User: How does this nanobody sit on its target, bacterial D,D-heptose 1,7-bisphosphate phosphatase?

Target: MASAQKRIAVFLDRDGTVNEDAEYLSDPNELKLIPGSGGAIRLINEAGLLAVVLTNQSGVARGYFSETQVGIVNKRLDLLLAQNQAKIDAYYYCPHHPTEGNAPYRVECDCRKPKTGMIKKAVKKLDIDPQISYMVGDKLSDLKMADAAGAKGILVRTGYGRNTELDIIKEGFSQTYKVSDNLLSAVHWILEDIKK

Starting design: QLQLVESGGGLVQAGGSLRLSCTASGSTLPMGWFRQGPGKEREFVAVISYGGDLTYYVDSVKGRFTISRDNAKNTLYLQMNSLKSEDTAVYYCAALRELGGLAIEYWGKGTRVTVSS

Co-folded model of the target and the binder:
Amino acid sequence: MASAQKRIAVFLDRDGTVNEDAEYLSDPNELKLIPGSGGAIRLINEAGLLAVVLTNQSGVARGYFSETQVGIVNKRLDLLLAQNQAKIDAYYYCPHHPTEGNAPYRVECDCRKPKTGMIKKAVKKLDIDPQISYMVGDKLSDLKMADAAGAKGILVRTGYGRNTELDIIKEGFSQTYKVSDNLLSAVHWILEDIKK
Amino acid sequence: QLQLVESGGGLVQAGGSLRLSCTASGSTLPMGWFRQGPGKEREFVAVISYGGDLTYYVDSVKGRFTISRDNAKNTLYLQMNSLKSEDTAVYYCAALRELGGLAIEYWGKGTRVTVSS
């Protein structure tokens, strides 16, 4: 039986990686792309790779904004990216927190990073092979999720990324990962790494 | 392989000072110090970014220990002042290095610090 060729994805954290981190961002008018993010995602698109956003949005659990508002911010991100001839192929988010906030969102779920529930959902829906795919993020939970799913992790120094480098030393994370200054640099590296 | 070599440990009386060094065989990204006291698990002490502008310390050493680095010499330092018997431990240097575009974590073999009352 011939296997279908599975897709390669670039999984992306949203806040601190694609757009500037504004802590519990809920107002679409405050959404600002990190310089180079539009061009980076366009390069993903032009290479035939899937651009897939995976984001923890515990502000929903904490009552700071609704799941509807998460969708509104994501639609603003689509608009800004379209101005750069770029698109996100799918969005996944986790509205939960295990100990903070209110029912039904205060729950121990499978989707909050570093757990792999959002990756598993994307893999099934989009026919992705995670072992030939990448995860780009600014936090240690992004790298841990990538490792758990068998994807290659890239840490960017935007957002929380420089602090994450210190967290890695502090916590002793021993898995291999790439460090890049920003999403554009990370994507350039990905496009070279794929040729190997 | 990156080598990390700690030095500067020894016997010191409580209230005294020591300066630890860790020399790397090549350039590194963030570096840090850990310690393992008698019968205890290894614990974090301090970490410093490549540029030296970001630092973090465990609460028990804040105000007494200062982490610093000299990138021209590939050397990490820990100035330990107002030493207490609880600071008795083997002190380990840790570093991240980018090799082939990938970040890899390295550890030294440690230097012993004994604080006597």

Reply: All structures and binding effects here are computed predictions, not measurements. Numbering is sequential along each chain, with no antibody scheme; residues named from 157 upward are the target's, the rest the binder's.

Binder P30, F34, F44, V47, Y56 and L96 cover a target helix bearing E165, L166, I168, I169 and K170. D53 and L54 meet target R162. Binder E98, G101, L102 and A103 follow the target strand around Y177 and K178.

User: I'm worried D53→Y with L96→F might wreck binding. Should I be?

Reply: Yes, binding is predicted to worsen sharply. D53 forms a salt bridge with target R162, and L96 rests against I168 and I169. The mutant cannot be placed confidently, so lost charge pairing and crowding are only possible causes. The start remains the current lead.

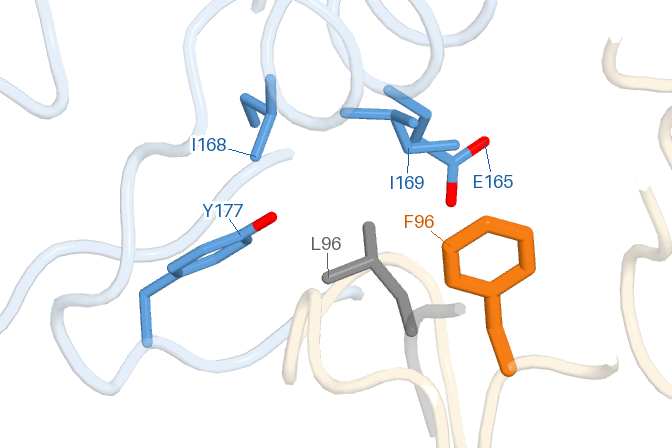
L96→F near target E165, I168, I169 and Y177, with the old side chain gray, the new orange and the target blue. Dashes in these pictures mark polar contacts in a single prediction; the text counts only contacts that most of the models share.

User: What's the binding outcome of E105→F?

Reply: A large predicted improvement. Glutamate only grazes the target, whereas phenylalanine lies across I168, I169, G172, F173 and S174. This largely nonpolar patch probably suits a ring better than a charge. Elsewhere, E98 switches its salt bridge from target K178 to R157, and G101 gains a backbone hydrogen bond with V179. This mutant becomes the current lead.

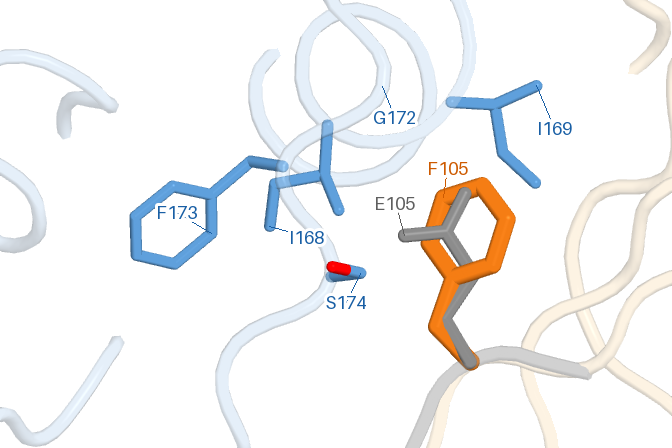
E105→F beside target I168, I169 and G172 to S174.

User: Identify the impact of Y56→T with A95→S on binding strength.

Reply: Predicted strength decreases, so neither is kept. Y56 leans on target L166 in the current lead, and the shorter threonine hardly reaches it. Position 95 loses a faint contact with I169. Either substitution could be responsible.

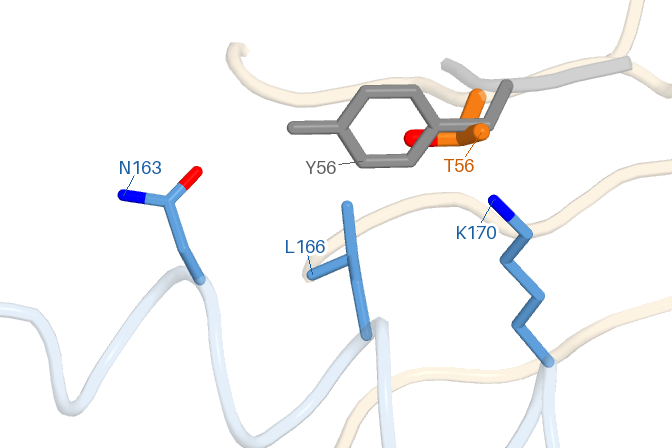
Y56→T near target N163, L166 and K170.

User: What do G101→A and F105→T do to affinity?

Reply: They lower it in the prediction, and both are dropped. Alanine loses glycine's backbone bond to target V179, while threonine gives up most of the ring's coverage. Both losses may matter.

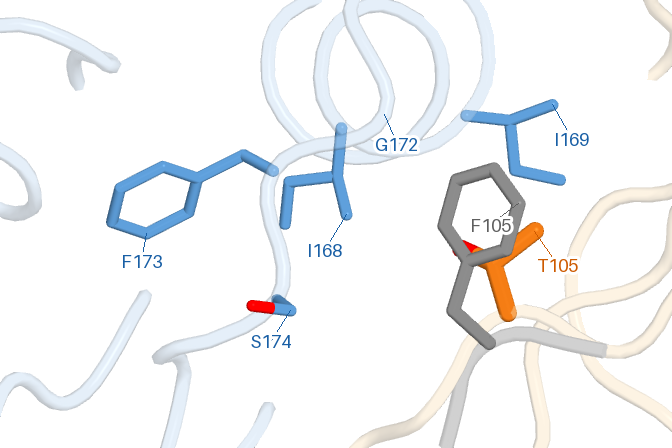
F105→T beside target I168, I169 and G172 to S174.

User: Should I worry about P30→A with A103→V?

Reply: No, binding is expected to improve, making this the current lead. A30 keeps target E165 but releases L166. V103 preserves the backbone bond to Y177 and also reaches V179. Valine generally suits strand pairing, though neither substitution is tested alone.

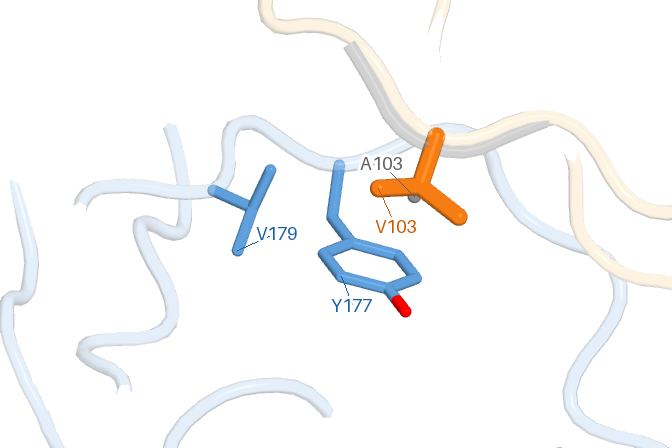
A103→V against target Y177 and V179.

User: What's the outcome of L96→T with L99→I?

Reply: No meaningful predicted shift, so the current lead stands. Threonine surrenders most of leucine's contact with target E165, I168 and I169, suggesting that it is dispensable here. Neither residue at 99 steadily touches the target.

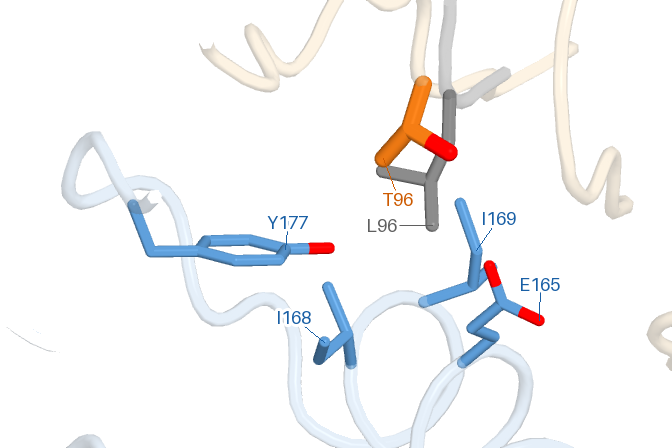
L96→T near target E165, I168, I169 and Y177.

User: Identify the impact of A30→P with L96→T.

Reply: Computed binding strength decreases, and the pair is set aside. Proline regains target L166, while T96 holds only I169. Since L96→T appears tolerated in the previous mutant, proline is the likelier cause.

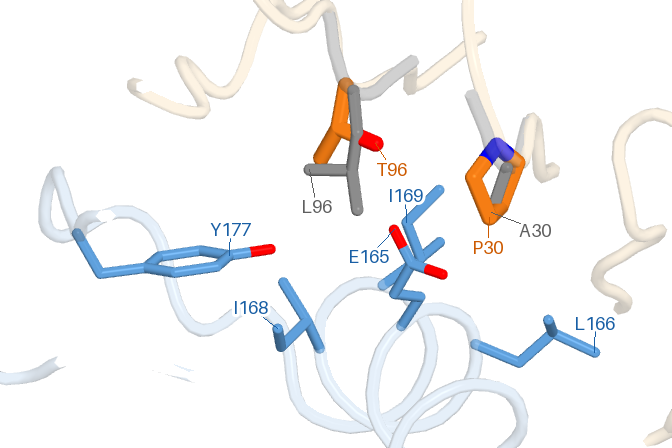
A30→P and L96→T near target E165, L166, I168 and I169.

User: What does I104→H do to affinity?

Reply: Nothing meaningful; predicted affinity holds steady, and I104 stays. Histidine turns a glancing contact with target T176 into a hydrogen bond, which may merely replace one with water.

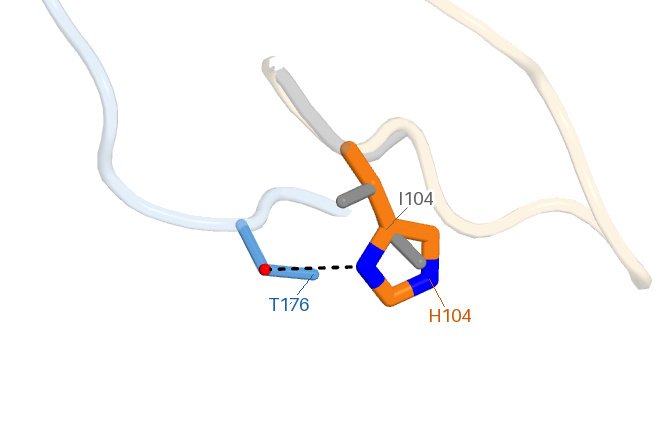
I104→H beside target T176.

User: Might L29→H with L102→I wreck binding?

Reply: No, modelled binding is about the same. Position 29 trades contact with target E165 for a hydrogen bond to R157, and I102 keeps K178 but loses T176. Neither is carried forward.

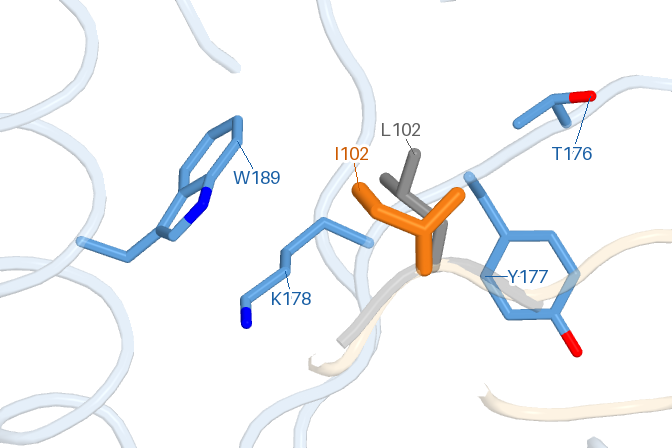
L102→I near target T176, Y177, K178 and W189.

User: What's the binding outcome of A30→L?

Reply: A large predicted reduction, so A30 stays. Leucine keeps target E165 and adds L166, while binder L96 loses E165. Together with the proline result, this suggests that extra bulk here disturbs the fit against the helix.

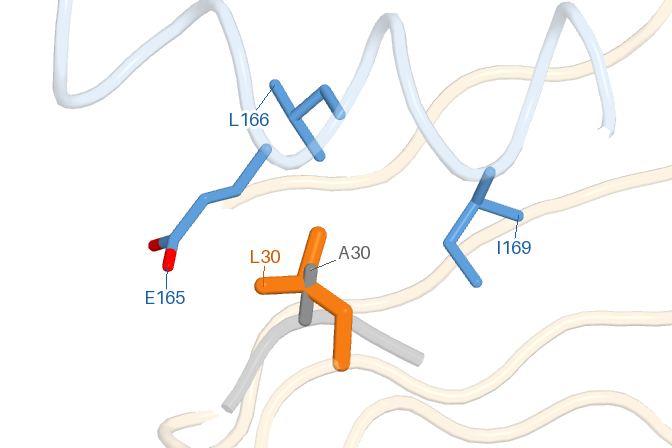
A30→L against target E165, L166 and I169.

User: Identify the impact of L96→T with R97→A.

Reply: Predicted binding strength increases, and this becomes the current lead. T96 only brushes the helix that leucine rests on, and neither residue at 97 steadily meets the target, so local contacts don't explain the gain. Elsewhere, L54 gains target R162, L102 gains W189, G101 moves its hydrogen bond from V179 to K178, and E98 loses R157 and V179. The loop may resettle, but neither substitution earns sole credit.

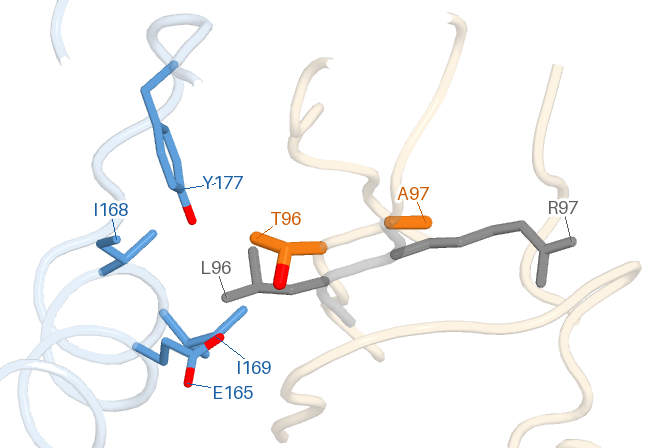
L96→T and R97→A with target E165, I168, I169 and Y177.

User: What do V103→L and F105→M do to affinity?

Reply: They lower predicted affinity greatly, and neither is kept. L103 retains valine's contacts with target Y177 and V179, while methionine covers only I169 and G172 of the ring's patch. Lost coverage or a poorer fit along the strand could contribute.

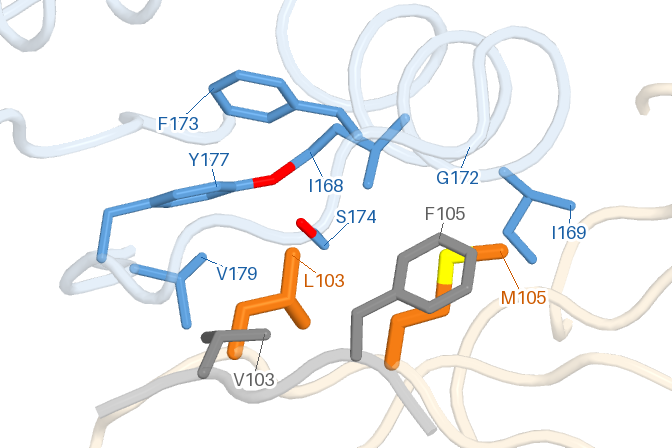
V103→L and F105→M near target I169, G172, Y177 and V179.

User: Should I be worried about A94→V with F105→Y?

Reply: No, the prediction leaves binding about level, and the current lead holds. Valine firms up a faint contact with target I169. Tyrosine keeps phenylalanine's coverage and hydrogen-bonds to the I169 backbone, without evident net benefit.

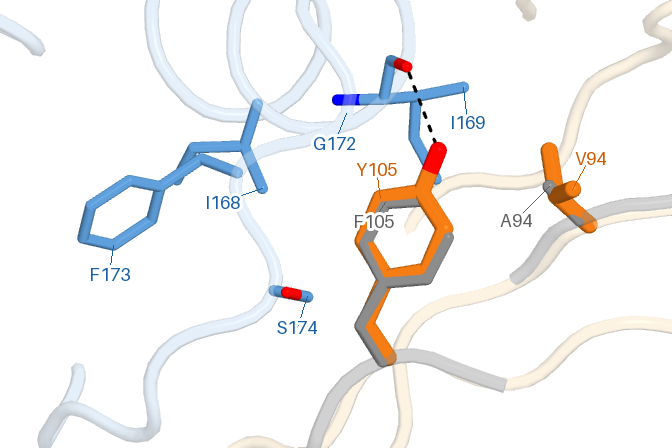
A94→V and F105→Y near target I168, I169 and G172 to S174.

User: What's the outcome of V47→Y with G101→Q?

Reply: A predicted reduction in binding, so both are dropped. Y47 adds target E165 to valine's L166 and I169. Q101 exchanges the backbone bond to K178 for a hydrogen bond and packing with W189. Meanwhile, binder L54 loses R162 and L166, so the larger side chains may displace existing contacts.

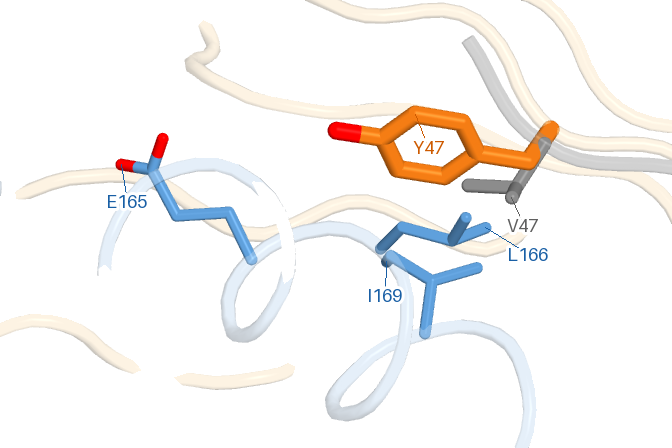
V47→Y against target E165, L166 and I169.

User: Identify the impact of F105→L.

Reply: Predicted binding strength is essentially unaffected, and F105 stays. Leucine retains only target G172 from the ring's patch, while A30 gains I169 and L102 gains Y177, perhaps compensating. A ring thus seems optional, and lost coverage alone hardly explains the methionine mutant.

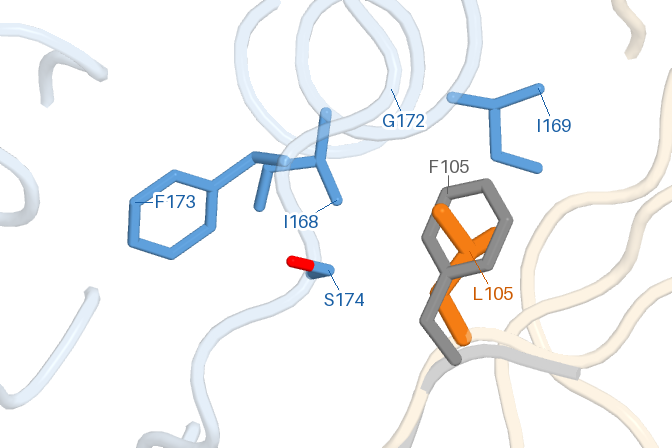
F105→L beside target I168, I169 and G172 to S174.

User: What do V103→Y and F105→L do to affinity?

Reply: Computed affinity holds steady, leaving the current lead in place. L105 again keeps only target G172. Y103 maintains the backbone bond to Y177 and contact with Y177 and V179, so this site apparently accommodates a ring.

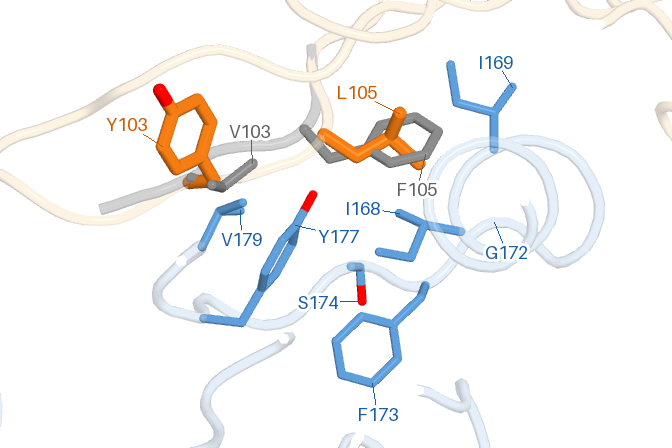
V103→Y and F105→L near target I169, G172, Y177 and V179.

User: I'm worried about G32→E with L54→I. Should I be?

Reply: Yes, predicted binding is far worse, and neither is kept. G32 lies just within reach of target I169, and L54 touches R162 and L166. No reliable pose emerges for the mutant. Forcing a charge beside nonpolar I169 is a plausible cause, but L54→I cannot be cleared.

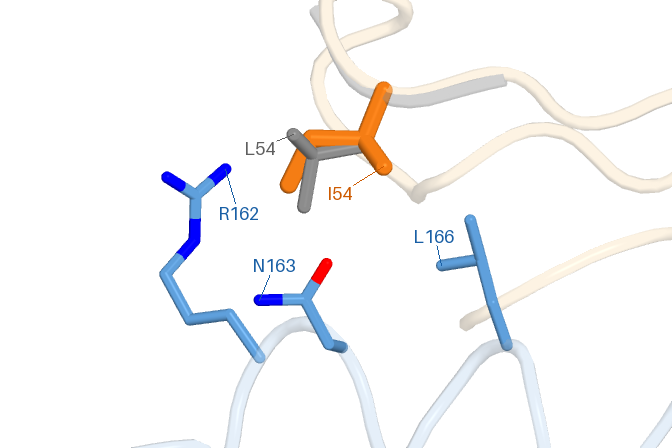
L54→I, laid onto the earlier design's pose, near target R162, N163 and L166.

User: What's the binding outcome of L54→K with I104→L?

Reply: No meaningful predicted shift, so the current lead stays. Lysine keeps target L166 and trades R162 for a hydrogen bond to N163, while L104 loosens the contact with T176. These changes may balance out.

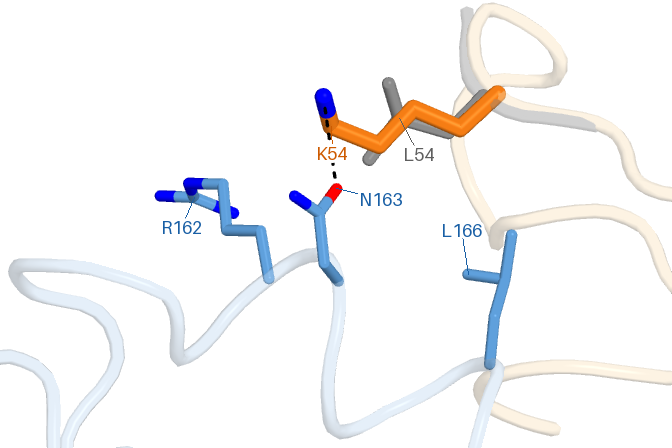
L54→K near target R162, N163 and L166.

User: Which design ranks best overall?

Reply: The mutant carrying P30→A, L96→T, R97→A, A103→V and E105→F. It is predicted to bind far better than the start, with a confidently modelled interface.

Final design: QLQLVESGGGLVQAGGSLRLSCTASGSTLAMGWFRQGPGKEREFVAVISYGGDLTYYVDSVKGRFTISRDNAKNTLYLQMNSLKSEDTAVYYCAATAELGGLVIFYWGKGTRVTVSS

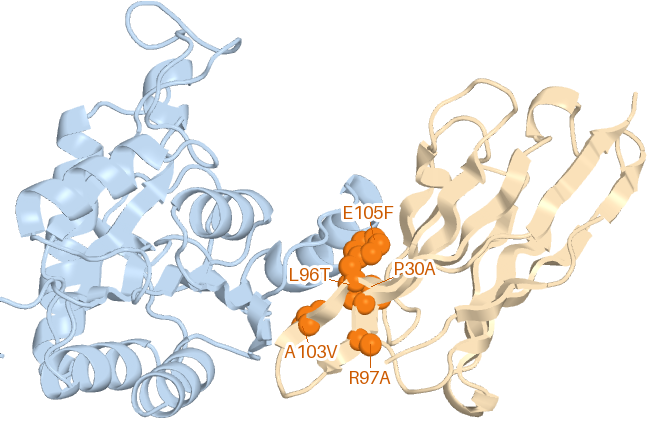
The final complex, with the target pale blue, the binder pale orange and side chains that differ from the start as orange spheres.

User: What does this target want from a binder?

Reply: The predictions favor nonpolar cover for the target helix: binder F34, F44, V47, L54 and Y56 around L166, I169 and K170, with acidic D53 pairing with R162. Along the target strand, they favor backbone hydrogen bonds from G101 and V103, with L102 against T176, K178 and W189.

The clearest gain comes from a sizeable hydrophobic residue at binder 105, where phenylalanine and leucine fare alike and tyrosine appears tolerated. Position 30 does best with small alanine, and T96 with A97 is favored as a pair.

The predictions argue against glutamate at 105 and bulk at 30. Less certainly, because the evidence comes from paired substitutions, they discourage charge at 32, replacing D53 or G101, shrinking Y56, and combining L103 with M105. Extra hydrogen bonds alone bring no evident predicted gain.